A binder for this site on L-fucose mutarotase from Acidobacteriota faces a mixed chemical problem. Charged and polar side chains on the target's helices lie close to hydrophobic groups and to a loop with exposed backbone, and any polar group that a binder buries needs a new partner to replace water. The binder here is a 115-residue nanobody, numbered sequentially along its chain rather than by an antibody scheme. All structures and outcomes are computed predictions, and none has been confirmed by experiment.

Target sequence: MKKSAPKKSRVSKKNKRYCLTLDLKNDPKLIAEYKKYHEKIWPEITRSITGSGIVDLEIYLLGTRMFMIMEVNGKFSFEAKSKADESNPKVQEWEQLMWKFQQPLPQAKPGQKWMLMDRIFKLES

Starting nanobody: QVQLVESGGALVQPGGSLRLSCAASGFTTSPYSMRWYRQAPGKEREWVAGMSASFGVPSYEDSVKGRFTISRDDARNTVYLQMNSLKPEDTAVYYCNVLGEGNYWGQGTQVTVSS

Structure prediction before any mutation:
């Protein structure tokens, strides 16, 4: 009694997932203010994110450590996002504001902020 | 205190090459984002190339992509802009910009592309 149903096969582009980490400065007032800015981010920032092929983005905080998980479609590339951000005055203004709160990790090289994380395990289902 | 000093601007013929340098000093923390802008006479300053920390890759304005290369020497605290296949339209004052704990600008270096 082992009959496998015919498998329906479709070739499609699969969204990719990226996980990144960054710290906040260890100041309770700055942390609270940072969280408040993320309750309703500037519309220009939302448009920059979605326009770059990021279909979902969440940021989590534990103490001073942040974790970002983002899902991207086939339009996304890190180069294209960087170009869009660097050439967008409103994104530049937001990045300047965020610097008030954010702290590069000890292992960051000069000029690094959000750092990509390696996936060390995936449960197959 | 933070200082950015650009150098390497010159008069060059079309098709030529130049390498601009931006030496940074006075930083107590790593710069967050490093960029080059340019301003032609009578025009607004425009972004040319950047090396953002957020995703660790260089990016370029469309008209310079493939001709210009931004790079960074961490040991010398210097960012470079290698400019190849220069065109008269590249004539401008080139500015180094660093965005991090503050927003810092250099004084500019003149690039003139003319026969």
């Amino acid at each position: 009694m082992k009959k496998s149903a015919p498998k329906k096969s479709r070739v499609s582009k699969k969204n990719k997932r990226y996980c990144l980490t960054l710290d906040l400065k260890n100041d309770p007032k700055l942390i609270a203010e940072y969280k408040k800015y993320h309750e309703k981010i500037w519309p220009e920032i939302t448009r920059s994110i979605t326009g770059s092929g990021i279909v979902d983005l969440e940021i989590y905080l534990l103490g001073t450590r942040m974790f970002m998980i983002m899902e991207v479609n086939g339009k996304f590339s890190f180069e294209a996002k960087s170009k869009a951000d660097e050439s967008n005055p409103k994104v530049q203004e937001w990045e300047q504001l965020m610097w008030k709160f954010q702290q590069p990790l000890p292992q960051a090289k000069p000029g690094q902020k959000w750092m990509l994380m390696d996936r060390i395990f995936k449960l197959e289902s | 205190q933070v200082q950015l000093v650009e150098s390497g601007g010159a008069l060059v013929q079309p098709g030529g090459s130049l390498r601009l340098s931006c030496a940074a000093s006075g930083f107590t923390t790593s710069p967050y984002s490093m960029r080059w802008y340019r301003q032609a006479p009578g025009k607004e300053r425009e972004w040319v190339a950047g090396m953002s920390a957020s995703f660790g890759v260089p990016s370029y304005e469309d008209s310079v992509k493939g001709r210009f290369t931004i790079s960074r020497d961490d040991a010398r605290n210097t960012v470079y802009l290698q400019m190849n296949s220069l065109k008269p339209e590249d004539t401008a004052v080139y500015y180094c910009n660093v965005l991090g704990e503050g927003n810092y600008w250099g004084q500019g270096t003149q690039v003139t592309v003319s026969s």

In the starting model, the binder's CDR2 places F55 against the target's L20, F78 and K81, while CDR1 meets the loop at P110 and G111. The binder's R35, D62 and K65 form salt bridges with the target's E86, K83 and E79, respectively. Each variant is built on, and compared with, the best design so far, called the current lead.

## Variant 1: position 31

P to N at position 31, in CDR1, gives a large predicted improvement over the starting design and becomes the current lead. Proline makes a backbone hydrogen bond with the target's G111. Asparagine instead packs against the target's W99 and P104, and the binder's E101 gains contact with K100. Removing the proline ring may free the loop to settle differently.

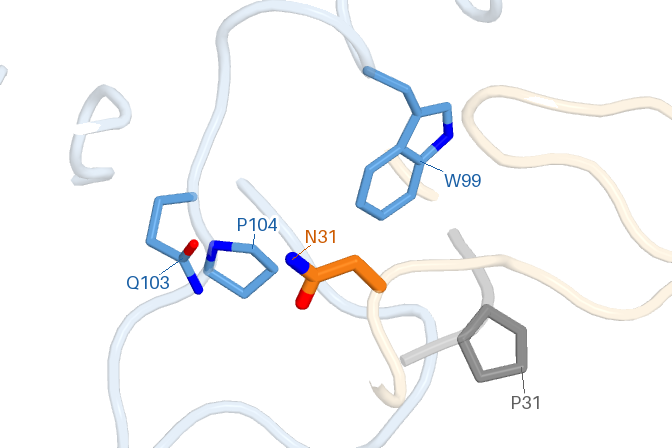
P to N at position 31 near the target's W99, Q103 and P104, with the old binder laid onto the new pose; old side chains are gray, new ones orange and target residues blue. Only one of the repeated predictions is pictured each time, with dashes for its possible hydrogen bonds; the text follows the consensus of the predictions, so the two can differ.

## Variant 2: position 100

G to T at position 100, in CDR3, is predicted to impair binding severely. Glycine only grazes the target's Q96 and W99, yet with threonine the model finds no reliable binding arrangement. The loop may need glycine's small size or its backbone freedom.

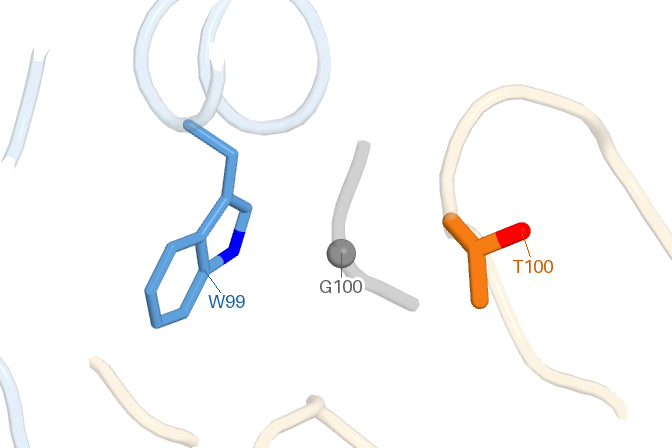
G to T at position 100, with the target's W99.

## Variant 3: position 31

When introduced into the current lead, N to V at position 31 weakens predicted binding. Valine gives up asparagine's packing on the target's W99 and P104 and only brushes P110 and G111. The binder's S30 also loses P110, and its E101 loses K100. Hydrophobicity alone evidently does not suffice, and asparagine's flat amide may fit better than either valine or proline.

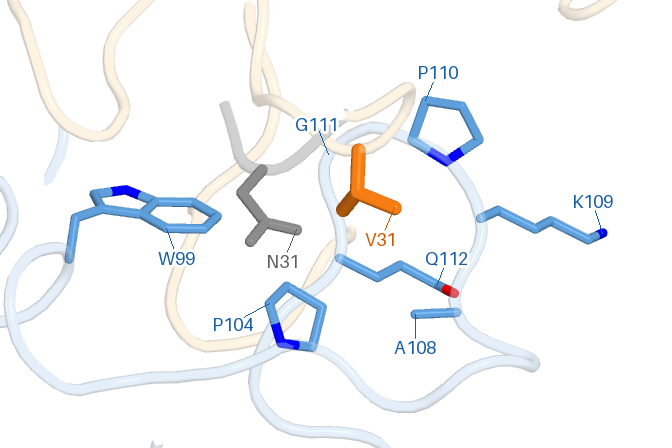
N to V at position 31, with the target's W99, P104 and the stretch from A108 to Q112.

## Variant 4: position 59

S to R at position 59, in CDR2, is a large predicted regression. Serine hydrogen-bonds to the target's S82 and packs against S82 and K83, whereas arginine leaves the complex without a dependable pose. Although acidic residues lie nearby, a long cation probably crowds this spot and may be repelled by K83.

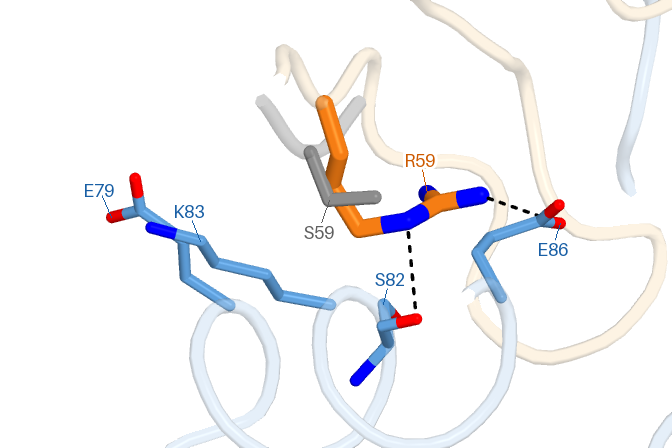
S to R at position 59, with the target's E79, S82, K83 and E86.

## Variant 5: position 55

F to W at position 55, in CDR2, improves predicted binding and is carried forward. In the current lead, phenylalanine packs on the target's L20, M70, F78 and K81. Tryptophan keeps these partners, adds M68 and S82, and hydrogen-bonds to D85. The indole seems to suit both characters of this pocket, offering a broader nonpolar face and an NH for the carboxylate.

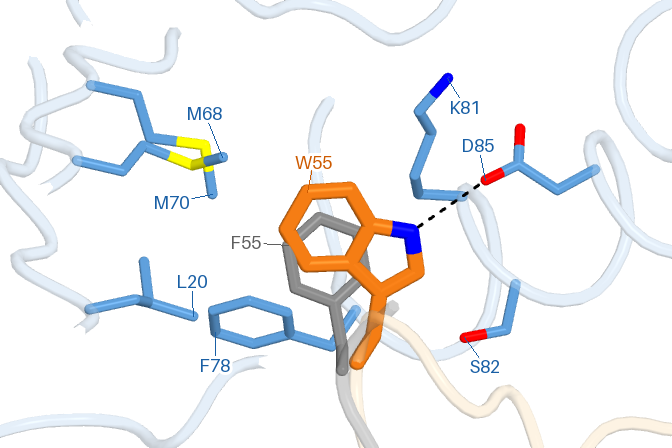
F to W at position 55, among the target's L20, M68, M70, F78, K81, S82 and D85.

## Variant 6: positions 53, 99 and 101

Introduced together, A to T at position 53, L to S at position 99 and E to S at position 101 greatly weaken predicted binding. T53 keeps alanine's backbone bond with the target's K113 and adds packing on W99 and G111. In CDR3, however, S99 loses leucine's packing on the target's Q92 and Q96, and S101 loses glutamate's salt bridge to K25, backbone bond to Q96 and packing on W99 and K100. These losses are a plausible cause, though no substitution is isolated.

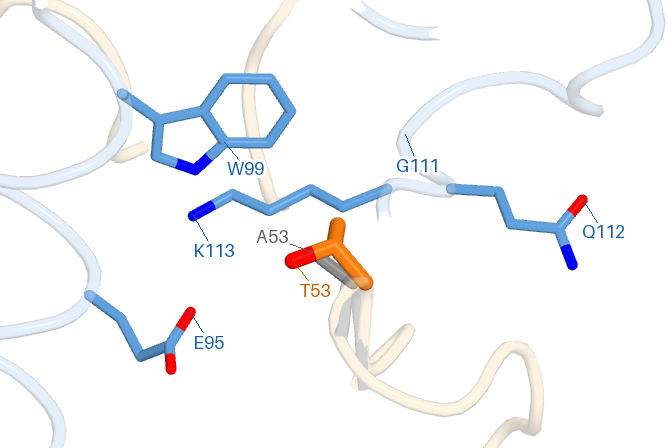
A to T at position 53, with the target's E95, W99, G111, Q112 and K113.

## Variant 7: positions 54, 101 and 103

S to Y at position 54, E to M at position 101 and N to I at position 103 together fall far below the current lead in predicted binding. No trustworthy pose emerges. In the lead, S54 hydrogen-bonds to the target's E95, E101 pairs with K25, and N103 hardly reaches Q96. Added bulk at 54 or lost charge at 101 could each contribute.

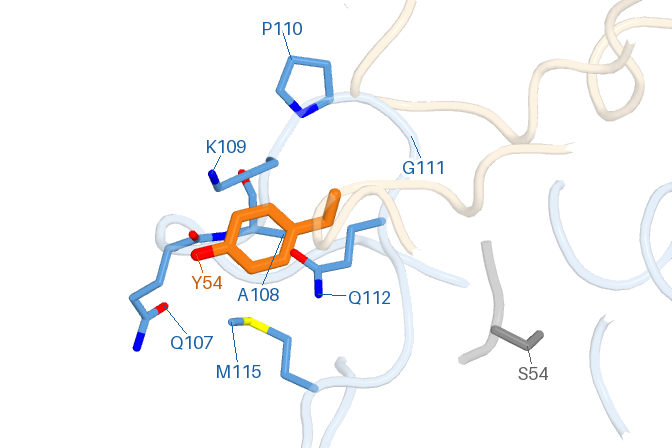
S to Y at position 54, laid onto the current lead's pose, with the target's Q107 to Q112 and M115.

## Variant 8: positions 53, 54 and 101

The combination of A to N at position 53, S to D at position 54 and E to Y at position 101 is expected to impair binding sharply. The model cannot place this variant with confidence. Aspartate would bring negative charge to where serine bonds with the target's E95, asparagine may crowd K113, and tyrosine cannot form the K25 salt bridge. Their separate effects are unknown.

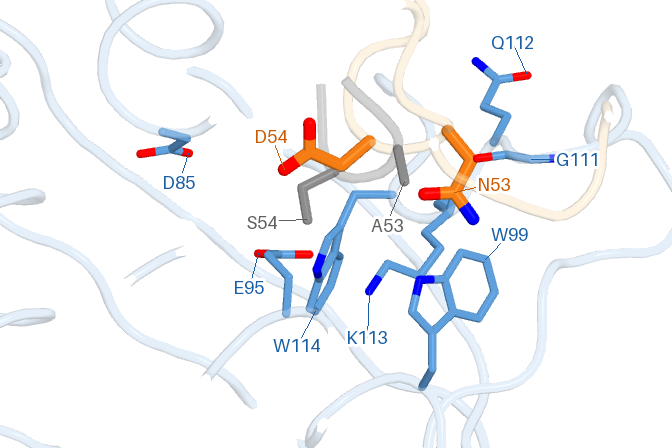
A to N at position 53 and S to D at position 54, laid onto the current lead's pose, with the target's D85, E95, W99 and G111 to W114.

## Variant 9: positions 32, 54 and 101

With Y to N at position 32, S to K at position 54 and E to W at position 101, predicted binding drops steeply. The pose is again uncertain. The binder's Y32 only skims the target's W99 and G111, so the polar contacts of S54 and E101 are the more evident losses. Lysine could in principle pair with the target's E95, but any such benefit fails to rescue this combination.

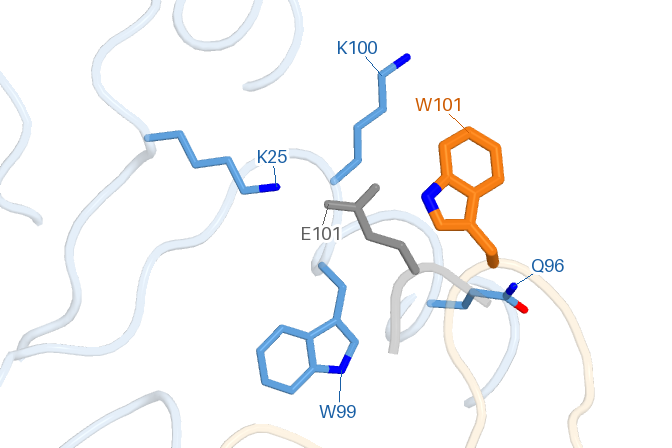
E to W at position 101, laid onto the current lead's pose, with the target's K25, Q96, W99 and K100.

## Variant 10: position 51

M to H at position 51, in CDR2, is a predicted step back. Methionine has no stable target contact here, and histidine scarcely meets the target's G111. The binder's N31 gains hydrogen bonds to the backbone of K109 and Q112, but its R72 loses one to P110, and L99 and E101 lose packing on Q92 and K100. The effect appears indirect, perhaps through a shift in loop positions.

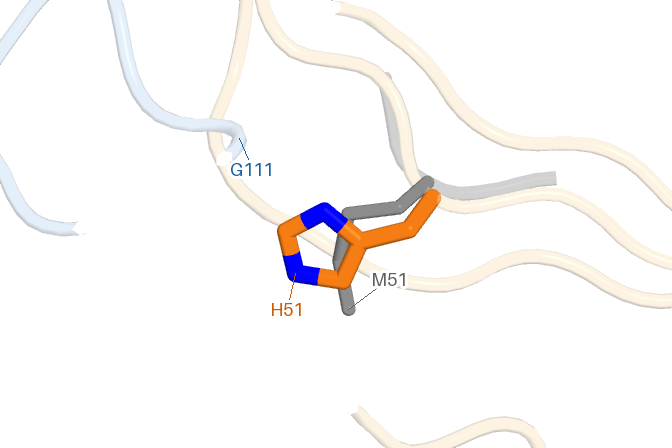
M to H at position 51, with the target's G111.

## Variant 11: positions 31, 53 and 57

N to S at position 31, A to K at position 53 and V to P at position 57 are jointly predicted to do great harm to binding. No convincing pose remains. The original residues pack on the target's W99 and P104, K113, and F78, respectively. Serine offers less surface, lysine would approach the like-charged K113, and proline constrains CDR2, so any of them could be responsible.

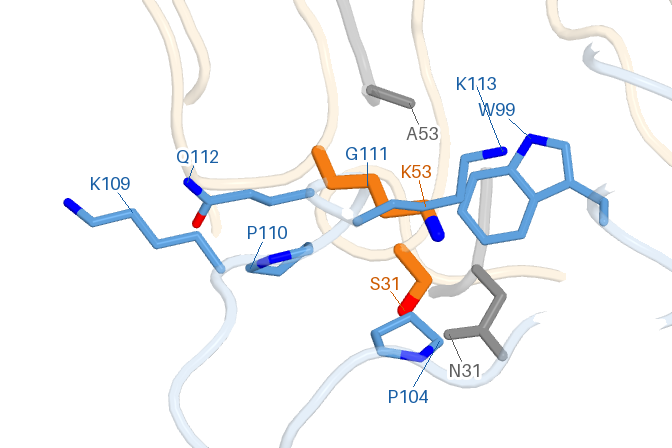
A to K at position 53 and N to S at position 31, laid onto the current lead's pose, with the target's W99, P104 and K109 to K113.

## Variant 12: position 100

Placed in the current lead, G to E at position 100 reduces predicted binding drastically. Glycine's faint contacts with the target's Q96 and W99 give way to an unresolved pose. Since branched, neutral threonine and flexible, charged glutamate fare alike, the requirement probably concerns space or backbone shape more than charge.

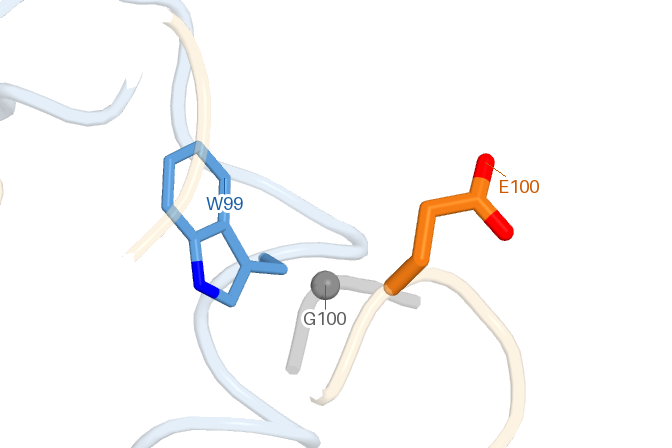
G to E at position 100, laid onto the current lead's pose, with the target's W99.

## Variant 13: positions 29, 30 and 58

T to S at position 29, S to N at position 30 and P to I at position 58 together give a predicted improvement and form the new current lead. N30 preserves serine's packing on the target's P110 and backbone bond with G111, while S29 and I58 make no lasting target contact. Elsewhere, the binder's M51 gains packing on G111 and Q112, and V57 moves from F78 to E79, though S59 loses packing on S82 and R72 its bond to P110. These exchanges do not clearly explain the gain, and no single substitution can be credited.

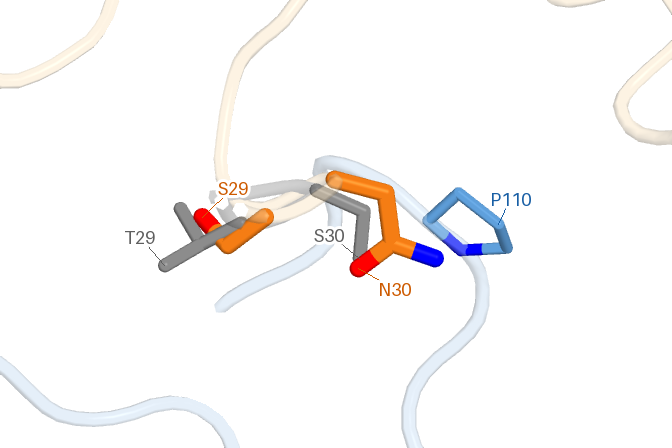
S to N at position 30 and T to S at position 29, with the target's P110.

## Variant 14: position 54

S to G at position 54, in CDR2, is computed to impair binding heavily. Serine's hydrogen bond to the target's E95 is replaced by a backbone bond with W114. The binder's Y32 and S52 gain hydrogen bonds, but N30 loses its bond with G111, and W47 and A53 lose packing on S87 and K113. This isolated change suggests that serine helps hold CDR2 in register, through its hydroxyl or by limiting flexibility.

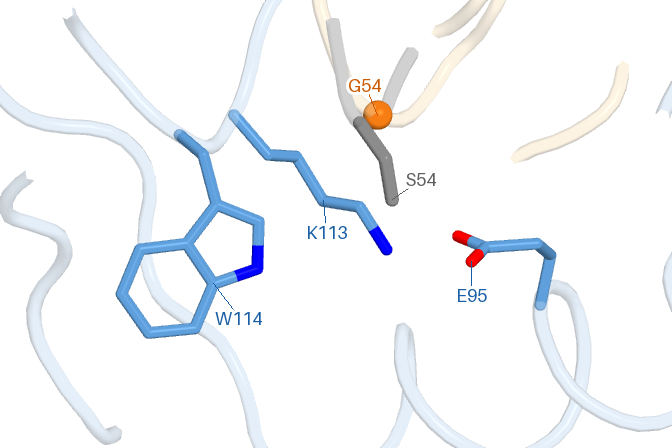
S to G at position 54, with the target's E95, K113 and W114.

## Variant 15: positions 35, 54 and 55

Together, R to N at position 35, S to N at position 54 and W to M at position 55 make predicted binding much weaker. N35 keeps a hydrogen bond to the target's E86 but loses arginine's salt bridge and its bond to Q92. N54 still bonds to E95 and adds packing on W114. M55 retains the target's L20 and F78 and reaches W114 and L116, but abandons M68, M70, K81, S82 and D85. The emptier pocket and missing ion pair are likely contributors, although they cannot be separated.

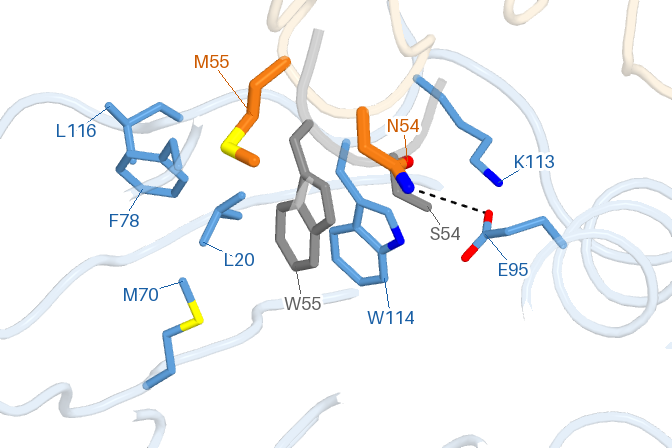
W to M at position 55 and S to N at position 54, with the target's L20, M70, F78, E95, K113, W114 and L116.

## Variant 16: position 52

S to N at position 52, in CDR2, is a predicted regression. Asparagine keeps serine's packing on the target's S82 and adds a hydrogen bond to E86. The binder's N31 gains bonds to the backbone of K109 and Q112 but leaves W99, while W47 and M51 lose packing on S87 and G111. As with histidine at 51, the new hydrogen bonds apparently fail to repay the disturbed packing.

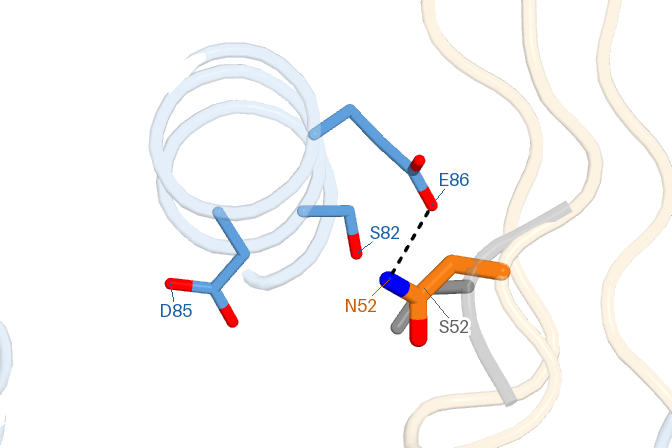
S to N at position 52, with the target's S82, D85 and E86.

## What the predictions favor

The best design overall is variant 13, which has a confidently modelled interface and is predicted to bind far better than the start. It carries S29, N30, N31, W55 and I58.

Final nanobody: QVQLVESGGALVQPGGSLRLSCAASGFTSNNYSMRWYRQAPGKEREWVAGMSASWGVISYEDSVKGRFTISRDDARNTVYLQMNSLKPEDTAVYYCNVLGEGNYWGQGTQVTVSS

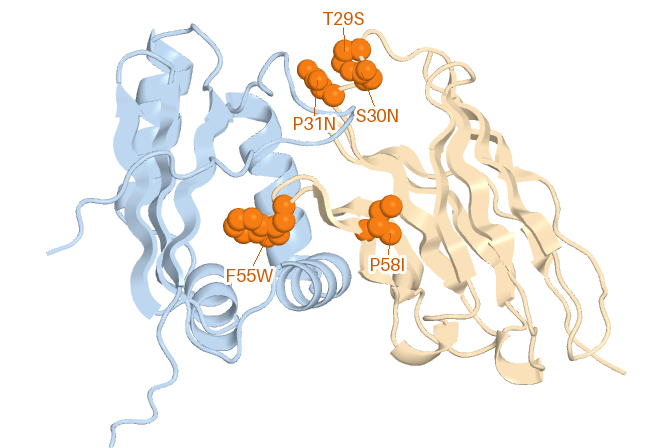
The whole final complex, with the target pale blue, the binder pale orange and the side chains that differ from the start as orange spheres.

The predictions favor a large aromatic side chain with a hydrogen-bond donor at binder position 55, filling the target's pocket of L20, M68, M70 and F78 while reaching D85. At 31 they prefer asparagine to proline or valine, lying against the target's W99 and P104. At 54 they favor serine, bonded to the target's E95.

Around these anchors, the favored design pairs the binder's R35, D62, K65 and E101 with the target's E86, K83, E79 and K25. Its N30 and A53 make backbone bonds with the target's G111 and K113, and its L99 packs on Q96. These contacts seem worth preserving, although none is tested alone by a single substitution.

The predictions argue against replacing the binder's G100, enlarging S52 or S59, and putting histidine in place of M51. An added hydrogen bond is a poor guide here when it comes at the expense of established packing.